User: The target is an antibiotic biosynthesis monooxygenase family protein from Nocardiopsis.

Target sequence: MLTLIITFTVTGDPDAFVEAQSAVIAHASGFPGFGGSQLHRSLTDPNTYVEVVEWADADAHRAAVADPDFRLRLGEMARHVTASSDRFEPIGAH

Starting antibody Fv, with heavy chain (HC) and light chain (LC) each numbered sequentially: VH: QVQLVQSGAEVKKPGASVKVSCKASGYTFTSYDINWVRQAPGQGLEWIGWIYPGTGETKYNEKFKGRVTMTRDTSISTAYMELSRLRSDDTAVYYCATAGNIFDPTKGYWGQGTLVTVSS VL: DIQMTQSPSSLSASVGDRVTITCKASQNIALFLAWFQQKPGKAPKALIYSARKLESGVPSRFSGSGSGTDFTLTISSLQPEDFATYYCQQDLKYPYTFGQGTKLEIK

Folding the sequences together gives this model.
Amino acid sequence: MLTLIITFTVTGDPDAFVEAQSAVIAHASGFPGFGGSQLHRSLTDPNTYVEVVEWADADAHRAAVADPDFRLRLGEMARHVTASSDRFEPIGAH
Amino acid sequence: QVQLVQSGAEVKKPGASVKVSCKASGYTFTSYDINWVRQAPGQGLEWIGWIYPGTGETKYNEKFKGRVTMTRDTSISTAYMELSRLRSDDTAVYYCATAGNIFDPTKGYWGQGTLVTVSS
Amino acid sequence: DIQMTQSPSSLSASVGDRVTITCKASQNIALFLAWFQQKPGKAPKALIYSARKLESGVPSRFSGSGSGTDFTLTISSLQPEDFATYYCQQDLKYPYTFGQGTKLEIK
């Protein structure tokens, strides 16, 4: 299980970002190994969002982000934000 | 320190094949694509394809489909590009390079290049 | 295929000048644009990725801008070591393609 945690800082219209992010996740759900996504908005900074995305493994994630149509969706979303991300593995469950 | 070291220059006749190697060090070889790019003398850059060493998956420029094969040996962190049925217009310097993505800024590091000369 | 058209094809400039090189894509490539520098007899060196992000170890006088189809590489104060050929490349759609290059010469 690979977990991606992505921090977005909106530079344009937040509603346009949320719509574009929804389209990205809809597209991602069609790829083998997609495990779901949850988008969070900061309660203290209305321009900050965090997304937690699950993939079966790093190879499944890499295969999805190599697809040209998915890359176009990611690039369209990226026009509304600056982003940083890191990759995690689960180490605890409650 | 990321480093890509390529095999030495080759002289080939038309109709032959060439296999260029690219040994990687300084990063996790199986986690990043290796791209192959060529440059004919005095010309610009042309993308040949990529290999993902983690799975061995490849993507080739249609221009080279049927003549190019990319492979890797993960035990020695080495990628290979083989071009068959060589012609004089395949004379070029062949480069390997790493690639990243929009949210993972793993850098474009380039090998030193391998000159392949095809002449009768 | 996505064609990448660079302008100008060559230019001459003096040390200290501000230099701008443009790259135009035939289709929307979002931010999937990189800039490379190549000196004679050397491999290309990556300068900019994702249209706007500076590669590690590249001097801050280099910057990239643009998205979609129109992109710009800027050198804010030209140095002697910046005389080279510059290429843009798109990596959104296969085949990945390069611009024809811009040769920057010292005046």

Advisor: All structures and effects on binding here are computed by a prediction model, not measured.

User: What does LC F32S/L92P do?

Advisor: It is predicted to be deleterious. In the parent sequence, LC Phe32 lies against target Arg71 and Gly75, and LC Leu92 against target Arg71 and Leu72. The variant cannot be placed reliably, so its contacts are unknown, but losing hydrophobic bulk along this helix is a plausible cause.

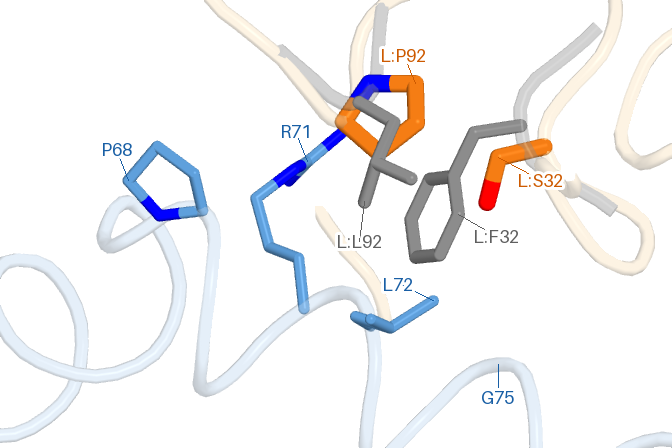
LC F32S/L92P overlaid on the parent's pose near target Pro68, Arg71, Leu72 and Gly75, with old side chains gray, new ones orange and target residues blue. The close-ups each come from a single predicted structure, whose polar contacts are dashed; the text goes by what most predictions agree on, which may be fewer bonds.

User: How about LC D91N?

Advisor: This change is predicted to be neutral, and the parent sequence stays. LC Asp91, in CDR-L3, forms a salt bridge and a backbone hydrogen bond with target Arg71. The similarly sized Asn keeps only the hydrogen bond, suggesting that the charge is dispensable.

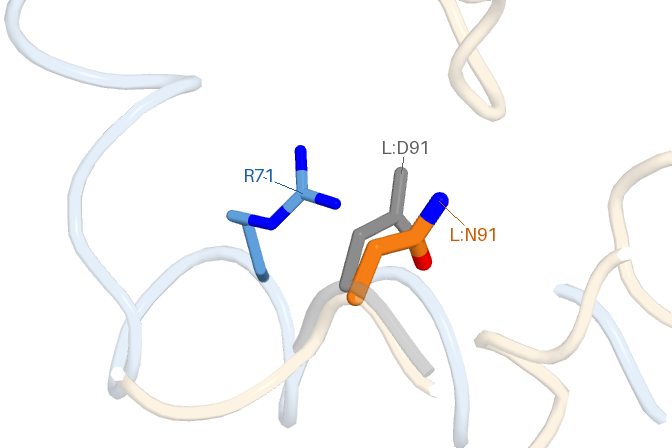
LC D91N beside target Arg71.

User: And LC D91R?

Advisor: It ranks lower than the parent sequence. The pose is too uncertain to interpret, but a long, positive side chain in place of the salt-bridging Asp could repel or crowd target Arg71.

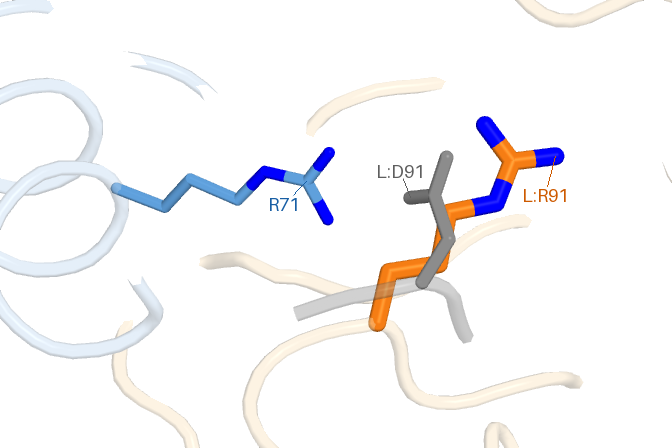
LC D91R with target Arg71.

User: What happens with LC A30R/D91S?

Advisor: The pair is predicted to diminish binding. It puts a large side chain where LC Ala30 sits against target Gly75, and removes the acid facing target Arg71. No dependable pose emerges, and either change could be responsible.

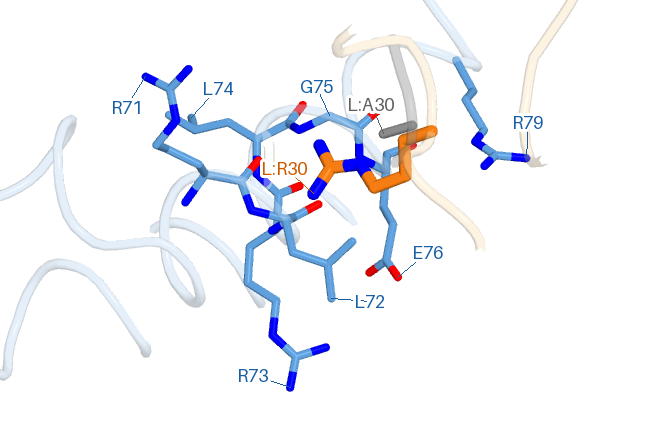
LC A30R overlaid on the parent's pose, along target Arg71 to Glu76 and Arg79.

User: What about LC L92I?

Advisor: It is predicted to be tolerated, with no gain, so it is not kept. Ile rests against target Arg71 and Leu72 just as Leu does, so this spot seems to accept either branched hydrophobic shape.

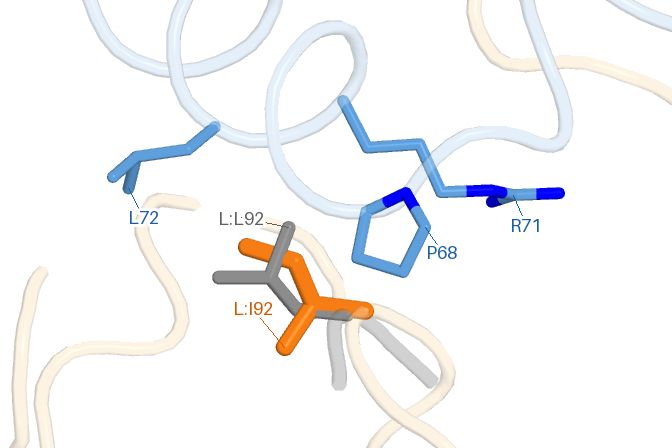
LC L92I near target Pro68, Arg71 and Leu72.

User: How does LC F32Y/L92G fare?

Advisor: It is less likely to bind, by the model, and its placement is unclear. Tyr adds a hydroxyl to the ring facing target Arg71 and Gly75, while Gly removes the side chain covering target Leu72. That loss may be the cost, but the effects cannot be separated.

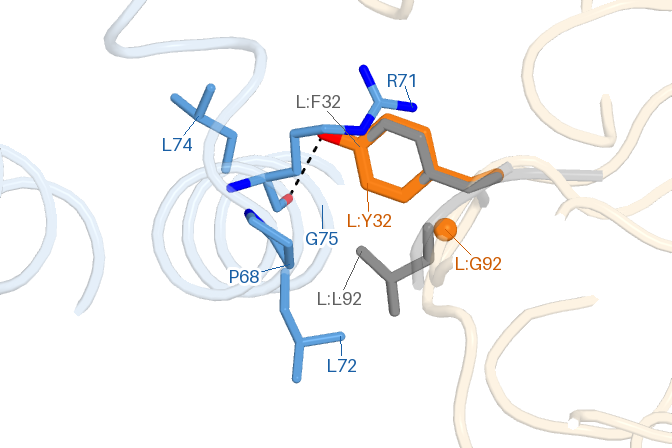
LC F32Y/L92G near target Pro68, Arg71, Leu72, Leu74 and Gly75.

User: What does LC F32W do?

Advisor: It is predicted to boost binding, and the variant becomes the parent sequence. In CDR-L1, Trp keeps Phe's contacts with target Arg71 and Gly75 and adds a hydrogen bond to that arginine's backbone. Glycine's lack of a side chain probably leaves room for the broad indole, whose NH can donate a bond that Phe cannot. HC Phe103 also reaches target Ile6.

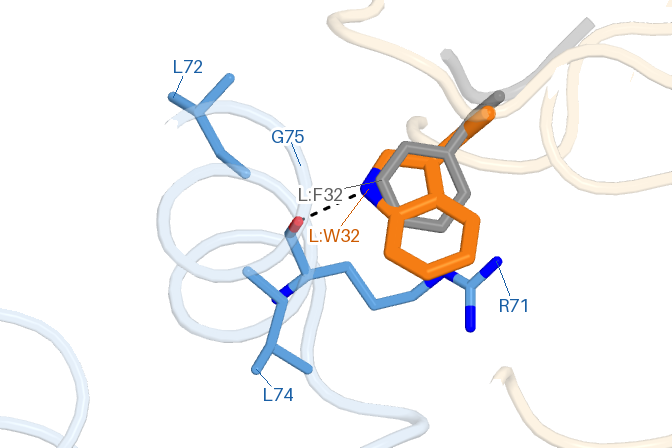
LC F32W against target Arg71, Leu72, Leu74 and Gly75.

User: And HC Y32F/Y52W/E57Q?

Advisor: This variant is predicted to be damaging. HC Phe32 lacks the hydroxyl that bonded to target Arg87. HC Trp52 still meets target Arg62 but loses Tyr's hydrogen bond to target Asp59, and HC Gln57 only grazes target Arg62, where Glu made a salt bridge. These polar losses probably add up.

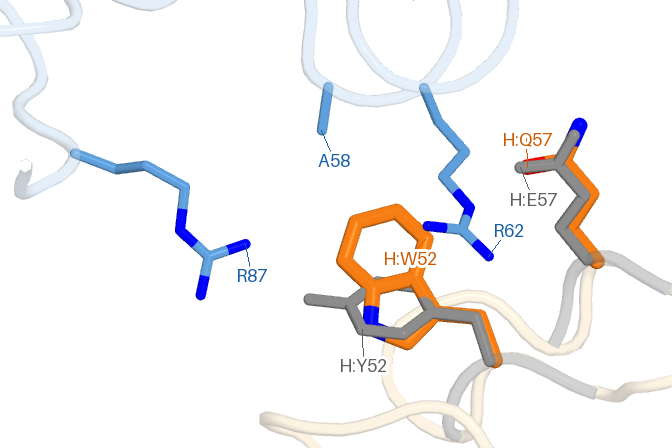
HC Y52W/E57Q with target Ala58, Arg62 and Arg87, the parent overlaid on the variant's pose.

User: What about HC G54L with LC D91S?

Advisor: The combination ranks lower. HC Leu54 merely brushes target Ala58, as Gly did target Asp59, and nearby HC Tyr52 loses its hydrogen bond to that aspartate. LC Ser91 keeps the backbone bond to target Arg71 without the salt bridge. Since Asn was tolerated there, the missing charge alone seems an insufficient explanation.

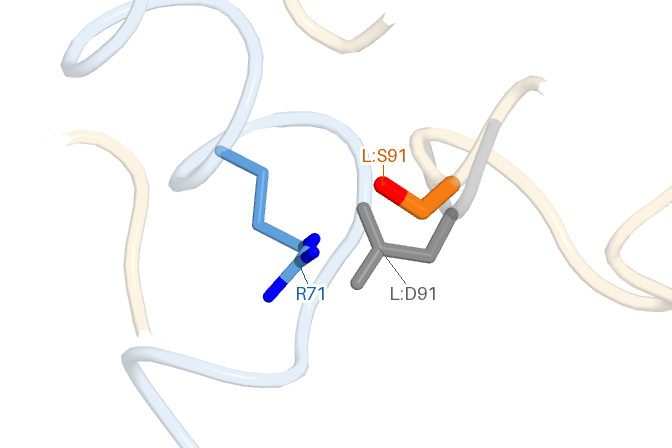
LC D91S beside target Arg71.

User: How does HC S31D/N101E do?

Advisor: It is predicted to be beneficial, and both changes enter the parent sequence. HC Ser31, in CDR-H1, had no consistent contact, whereas Asp forms a salt bridge with Arg87 on a target strand. HC Glu101 skims target Val65, as Asn did, and also target Arg71. Acids plausibly suit this arginine-rich face, though neither change is tested alone.

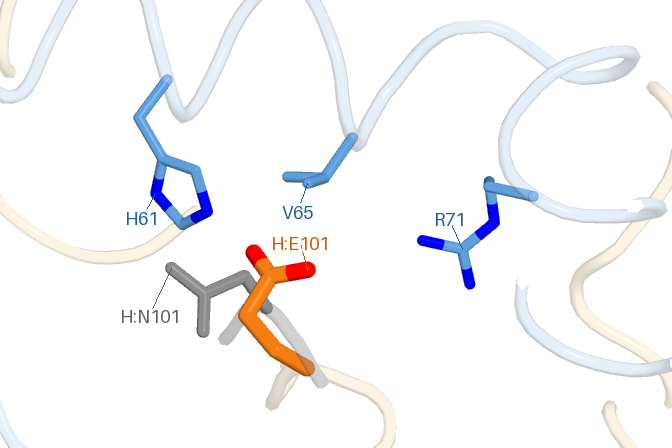
HC N101E near target His61, Val65 and Arg71.

User: What does HC E57R do?

Advisor: The model predicts diminished binding. This CDR-H2 position trades its salt bridge with target Arg62 for one with target Asp59, and HC Tyr52 loses its hydrogen bond and packing there. The new pair apparently fails to repay what it displaces.

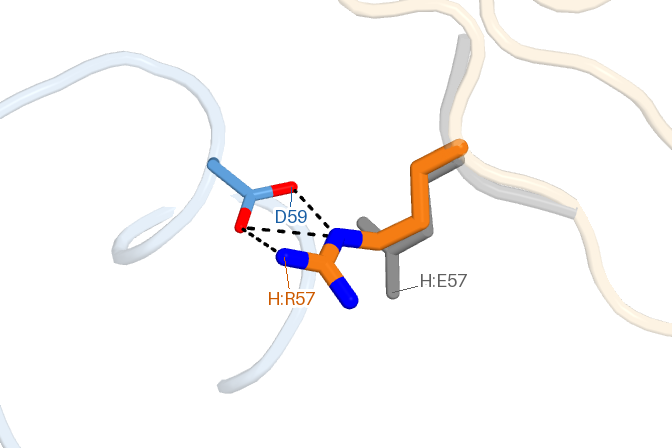
HC E57R with target Asp59, the parent overlaid on the variant's pose.

User: And LC L31I/K93M?

Advisor: This variant ranks higher and becomes the parent sequence. LC Ile31 contacts target Gly75 and Ala78, where Leu met target Ala78 and Arg79. LC Met93 lightly touches target Pro68, where Lys had no stable partner. Elsewhere, HC Glu101 gains a salt bridge with target Arg87. A closer fit or the removal of a positive charge could explain the gain.

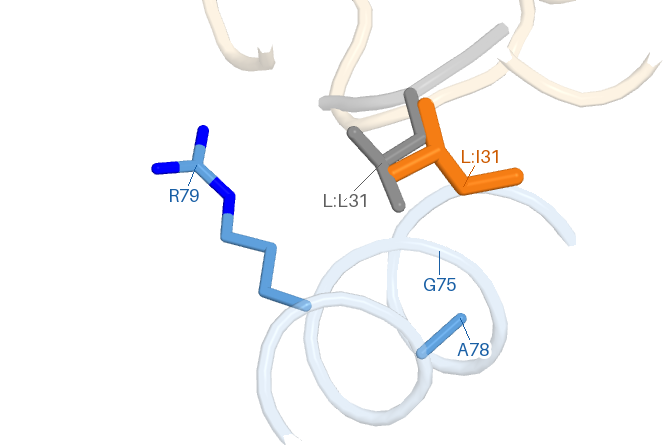
LC L31I near target Gly75, Ala78 and Arg79.

User: What about HC D33N/G54N with LC I31W?

Advisor: It is predicted to be strongly deleterious. HC Asn33 reduces a salt bridge with target Arg62 to a hydrogen bond. HC Asn54 gains a bond to target Asp59, and LC Trp31 one to the backbone of target Gly75, while shifting from target Ala78 to Arg79. HC Phe103 also leaves target Ile6. The lost charge pair or the added bulk may outweigh the new bonds.

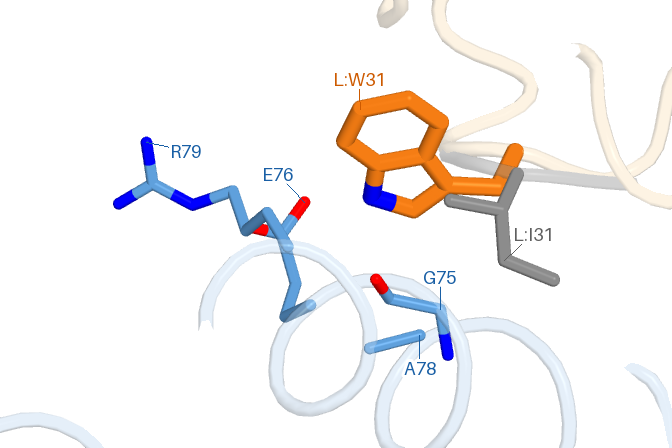
LC I31W near target Gly75, Glu76, Ala78 and Arg79.

User: How does HC I102L/P105D with LC L92V fare?

Advisor: It is predicted to be advantageous, and all three changes join the parent sequence. In CDR-H3, HC Pro105 hardly reached target Ser85, whereas Asp forms a salt bridge with target Arg71. HC Leu102 keeps the contact with target Leu74, and LC Val92 those with target Arg71 and Leu72. LC Trp32 now also meets target Leu74. Both the added acid and the adjusted packing may contribute.

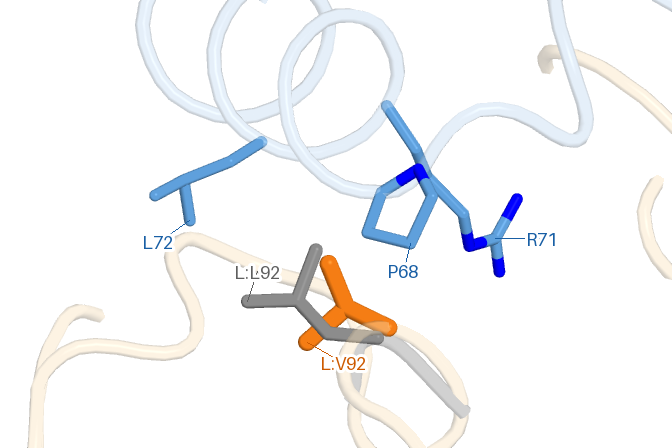
LC L92V near target Pro68, Arg71 and Leu72.

User: And HC T55Y with LC N28V/W32Q?

Advisor: This variant is far less likely to bind, by the model. HC Tyr55 meets target Asp59 as Thr did, but LC Val28 cannot make Asn's hydrogen bonds to target Glu76 and Arg79. LC Gln32 keeps the bond to target Arg71's backbone while losing Trp's packing against target Arg71, Leu74 and Gly75. Both LC losses are plausible causes.

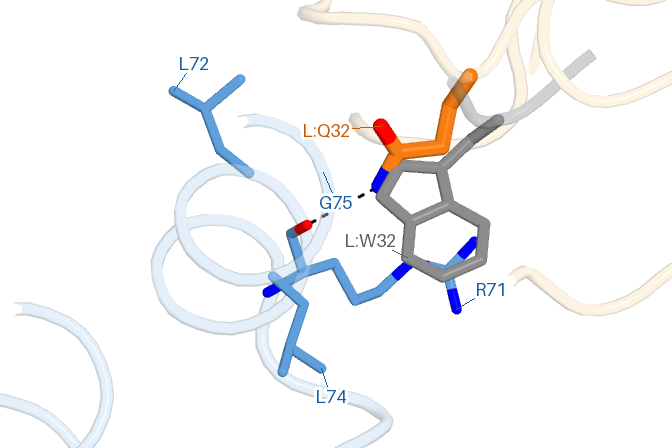
LC W32Q near target Arg71, Leu72, Leu74 and Gly75.

User: What does LC D91W do?

Advisor: It is predicted to be damaging. Trp keeps the backbone bond and lies against target Arg71, but that arginine loses its salt bridges to both LC Asp91 and HC Asp105. With Asn tolerated and Arg also ranking lower, bulk seems the likelier problem.

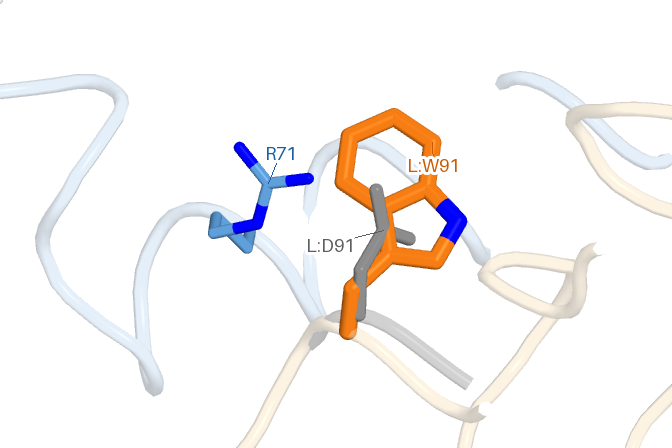
LC D91W against target Arg71.

User: How about HC E101G with LC A30I?

Advisor: The pair ranks much lower. HC Gly101 gives up Glu's packing and salt bridge with target Arg87, and may loosen CDR-H3. LC Ile30 adds target Arg79 to Ala's contacts with target Gly75 and Glu76, but LC Asn28 loses its bond to target Glu76, and LC Ile31 leaves target Ala78. Crowding in CDR-L1 may contribute.

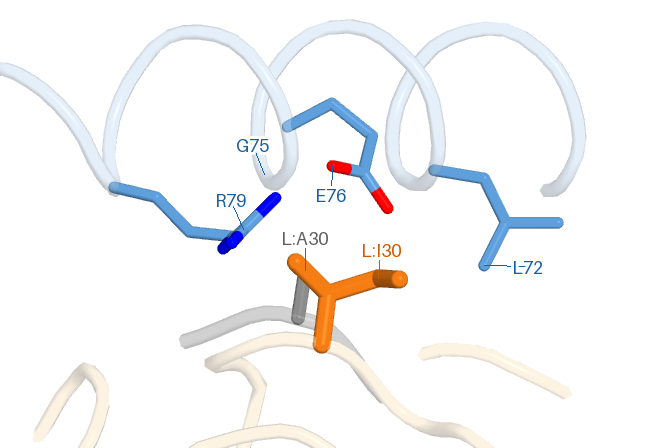
LC A30I near target Leu72, Gly75, Glu76 and Arg79.

User: And HC E101T/L102I/D105E?

Advisor: It is predicted to be neutral, so the parent sequence stays. HC Thr101 exchanges the salt bridge with target Arg87 for a backbone bond to target Arg71. HC Ile102 moves from target Leu74 to Val65, and HC Glu105 loses Asp's bridge to target Arg71. The contacts do not readily explain the tie, but neither bridge appears essential.

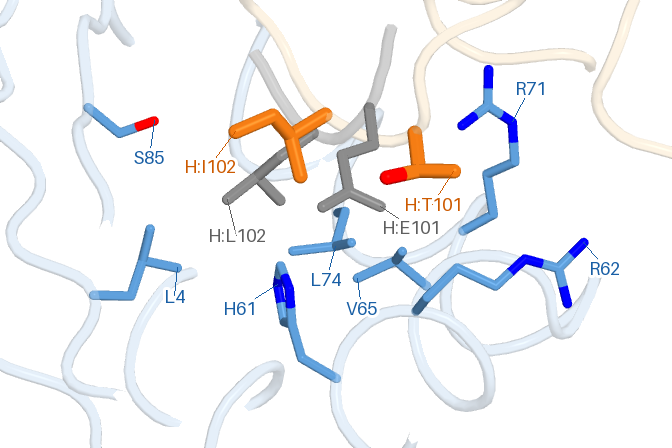
HC E101T/L102I among target Leu4, His61, Arg62, Val65, Arg71, Leu74 and Ser85.

User: Which design is best overall?

Advisor: The one carrying HC S31D/N101E/I102L/P105D and LC L31I/F32W/L92V/K93M. It ranks far higher than the starting design, with a confidently modelled interface.

Final sequence: VH: QVQLVQSGAEVKKPGASVKVSCKASGYTFTDYDINWVRQAPGQGLEWIGWIYPGTGETKYNEKFKGRVTMTRDTSISTAYMELSRLRSDDTAVYYCATAGELFDDTKGYWGQGTLVTVSS VL: DIQMTQSPSSLSASVGDRVTITCKASQNIAIWLAWFQQKPGKAPKALIYSARKLESGVPSRFSGSGSGTDFTLTISSLQPEDFATYYCQQDVMYPYTFGQGTKLEIK

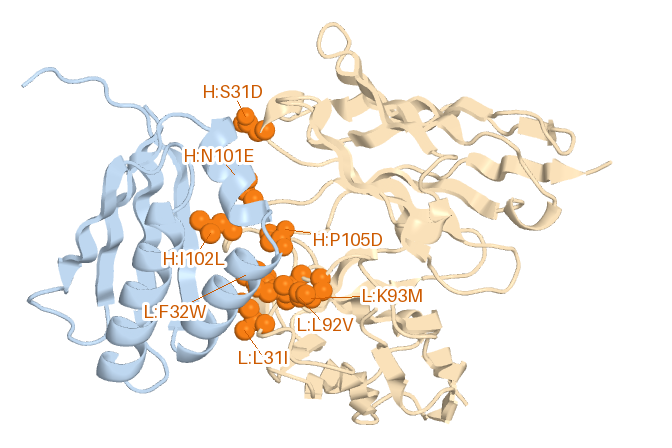
The final complex, with the target pale blue, the binder pale orange and side chains that differ from the start as orange spheres.

User: What does this target want from a binder?

Advisor: The predictions favor aromatic and aliphatic packing along the target helix bearing Arg71, Leu74 and Gly75. The clearest preference is Trp at LC 32, which both covers the helix and bonds to its backbone. Around it, they favor Ala at LC 30, Ile at LC 31, a branched hydrophobic residue at LC 92, and Asn at LC 28 for target Glu76 and Arg79. HC Leu102 and Phe103 extend the hydrophobic contact, the latter to target Ile6, Met77 and Ala83.

They also favor acids facing the target's arginines: HC Asp33 and Glu57 for Arg62, HC Asp31 and Glu101 for Arg87, and HC Asp105 and LC Asp91 for Arg71. Not every charge is needed, since LC 91 accepts Asn and the CDR-H3 acids can be exchanged together with HC 102. HC Tyr52 supplies a hydrogen bond to target Asp59.

The predictions disfavor Arg at HC 57 and bulky residues at LC 91. With less certainty, because the changes came in combinations, they disfavor enlarging LC 30, losing the ring at LC 32, Gly or Pro at LC 92, Gly at HC 101, and neutralizing the acids around target Arg62.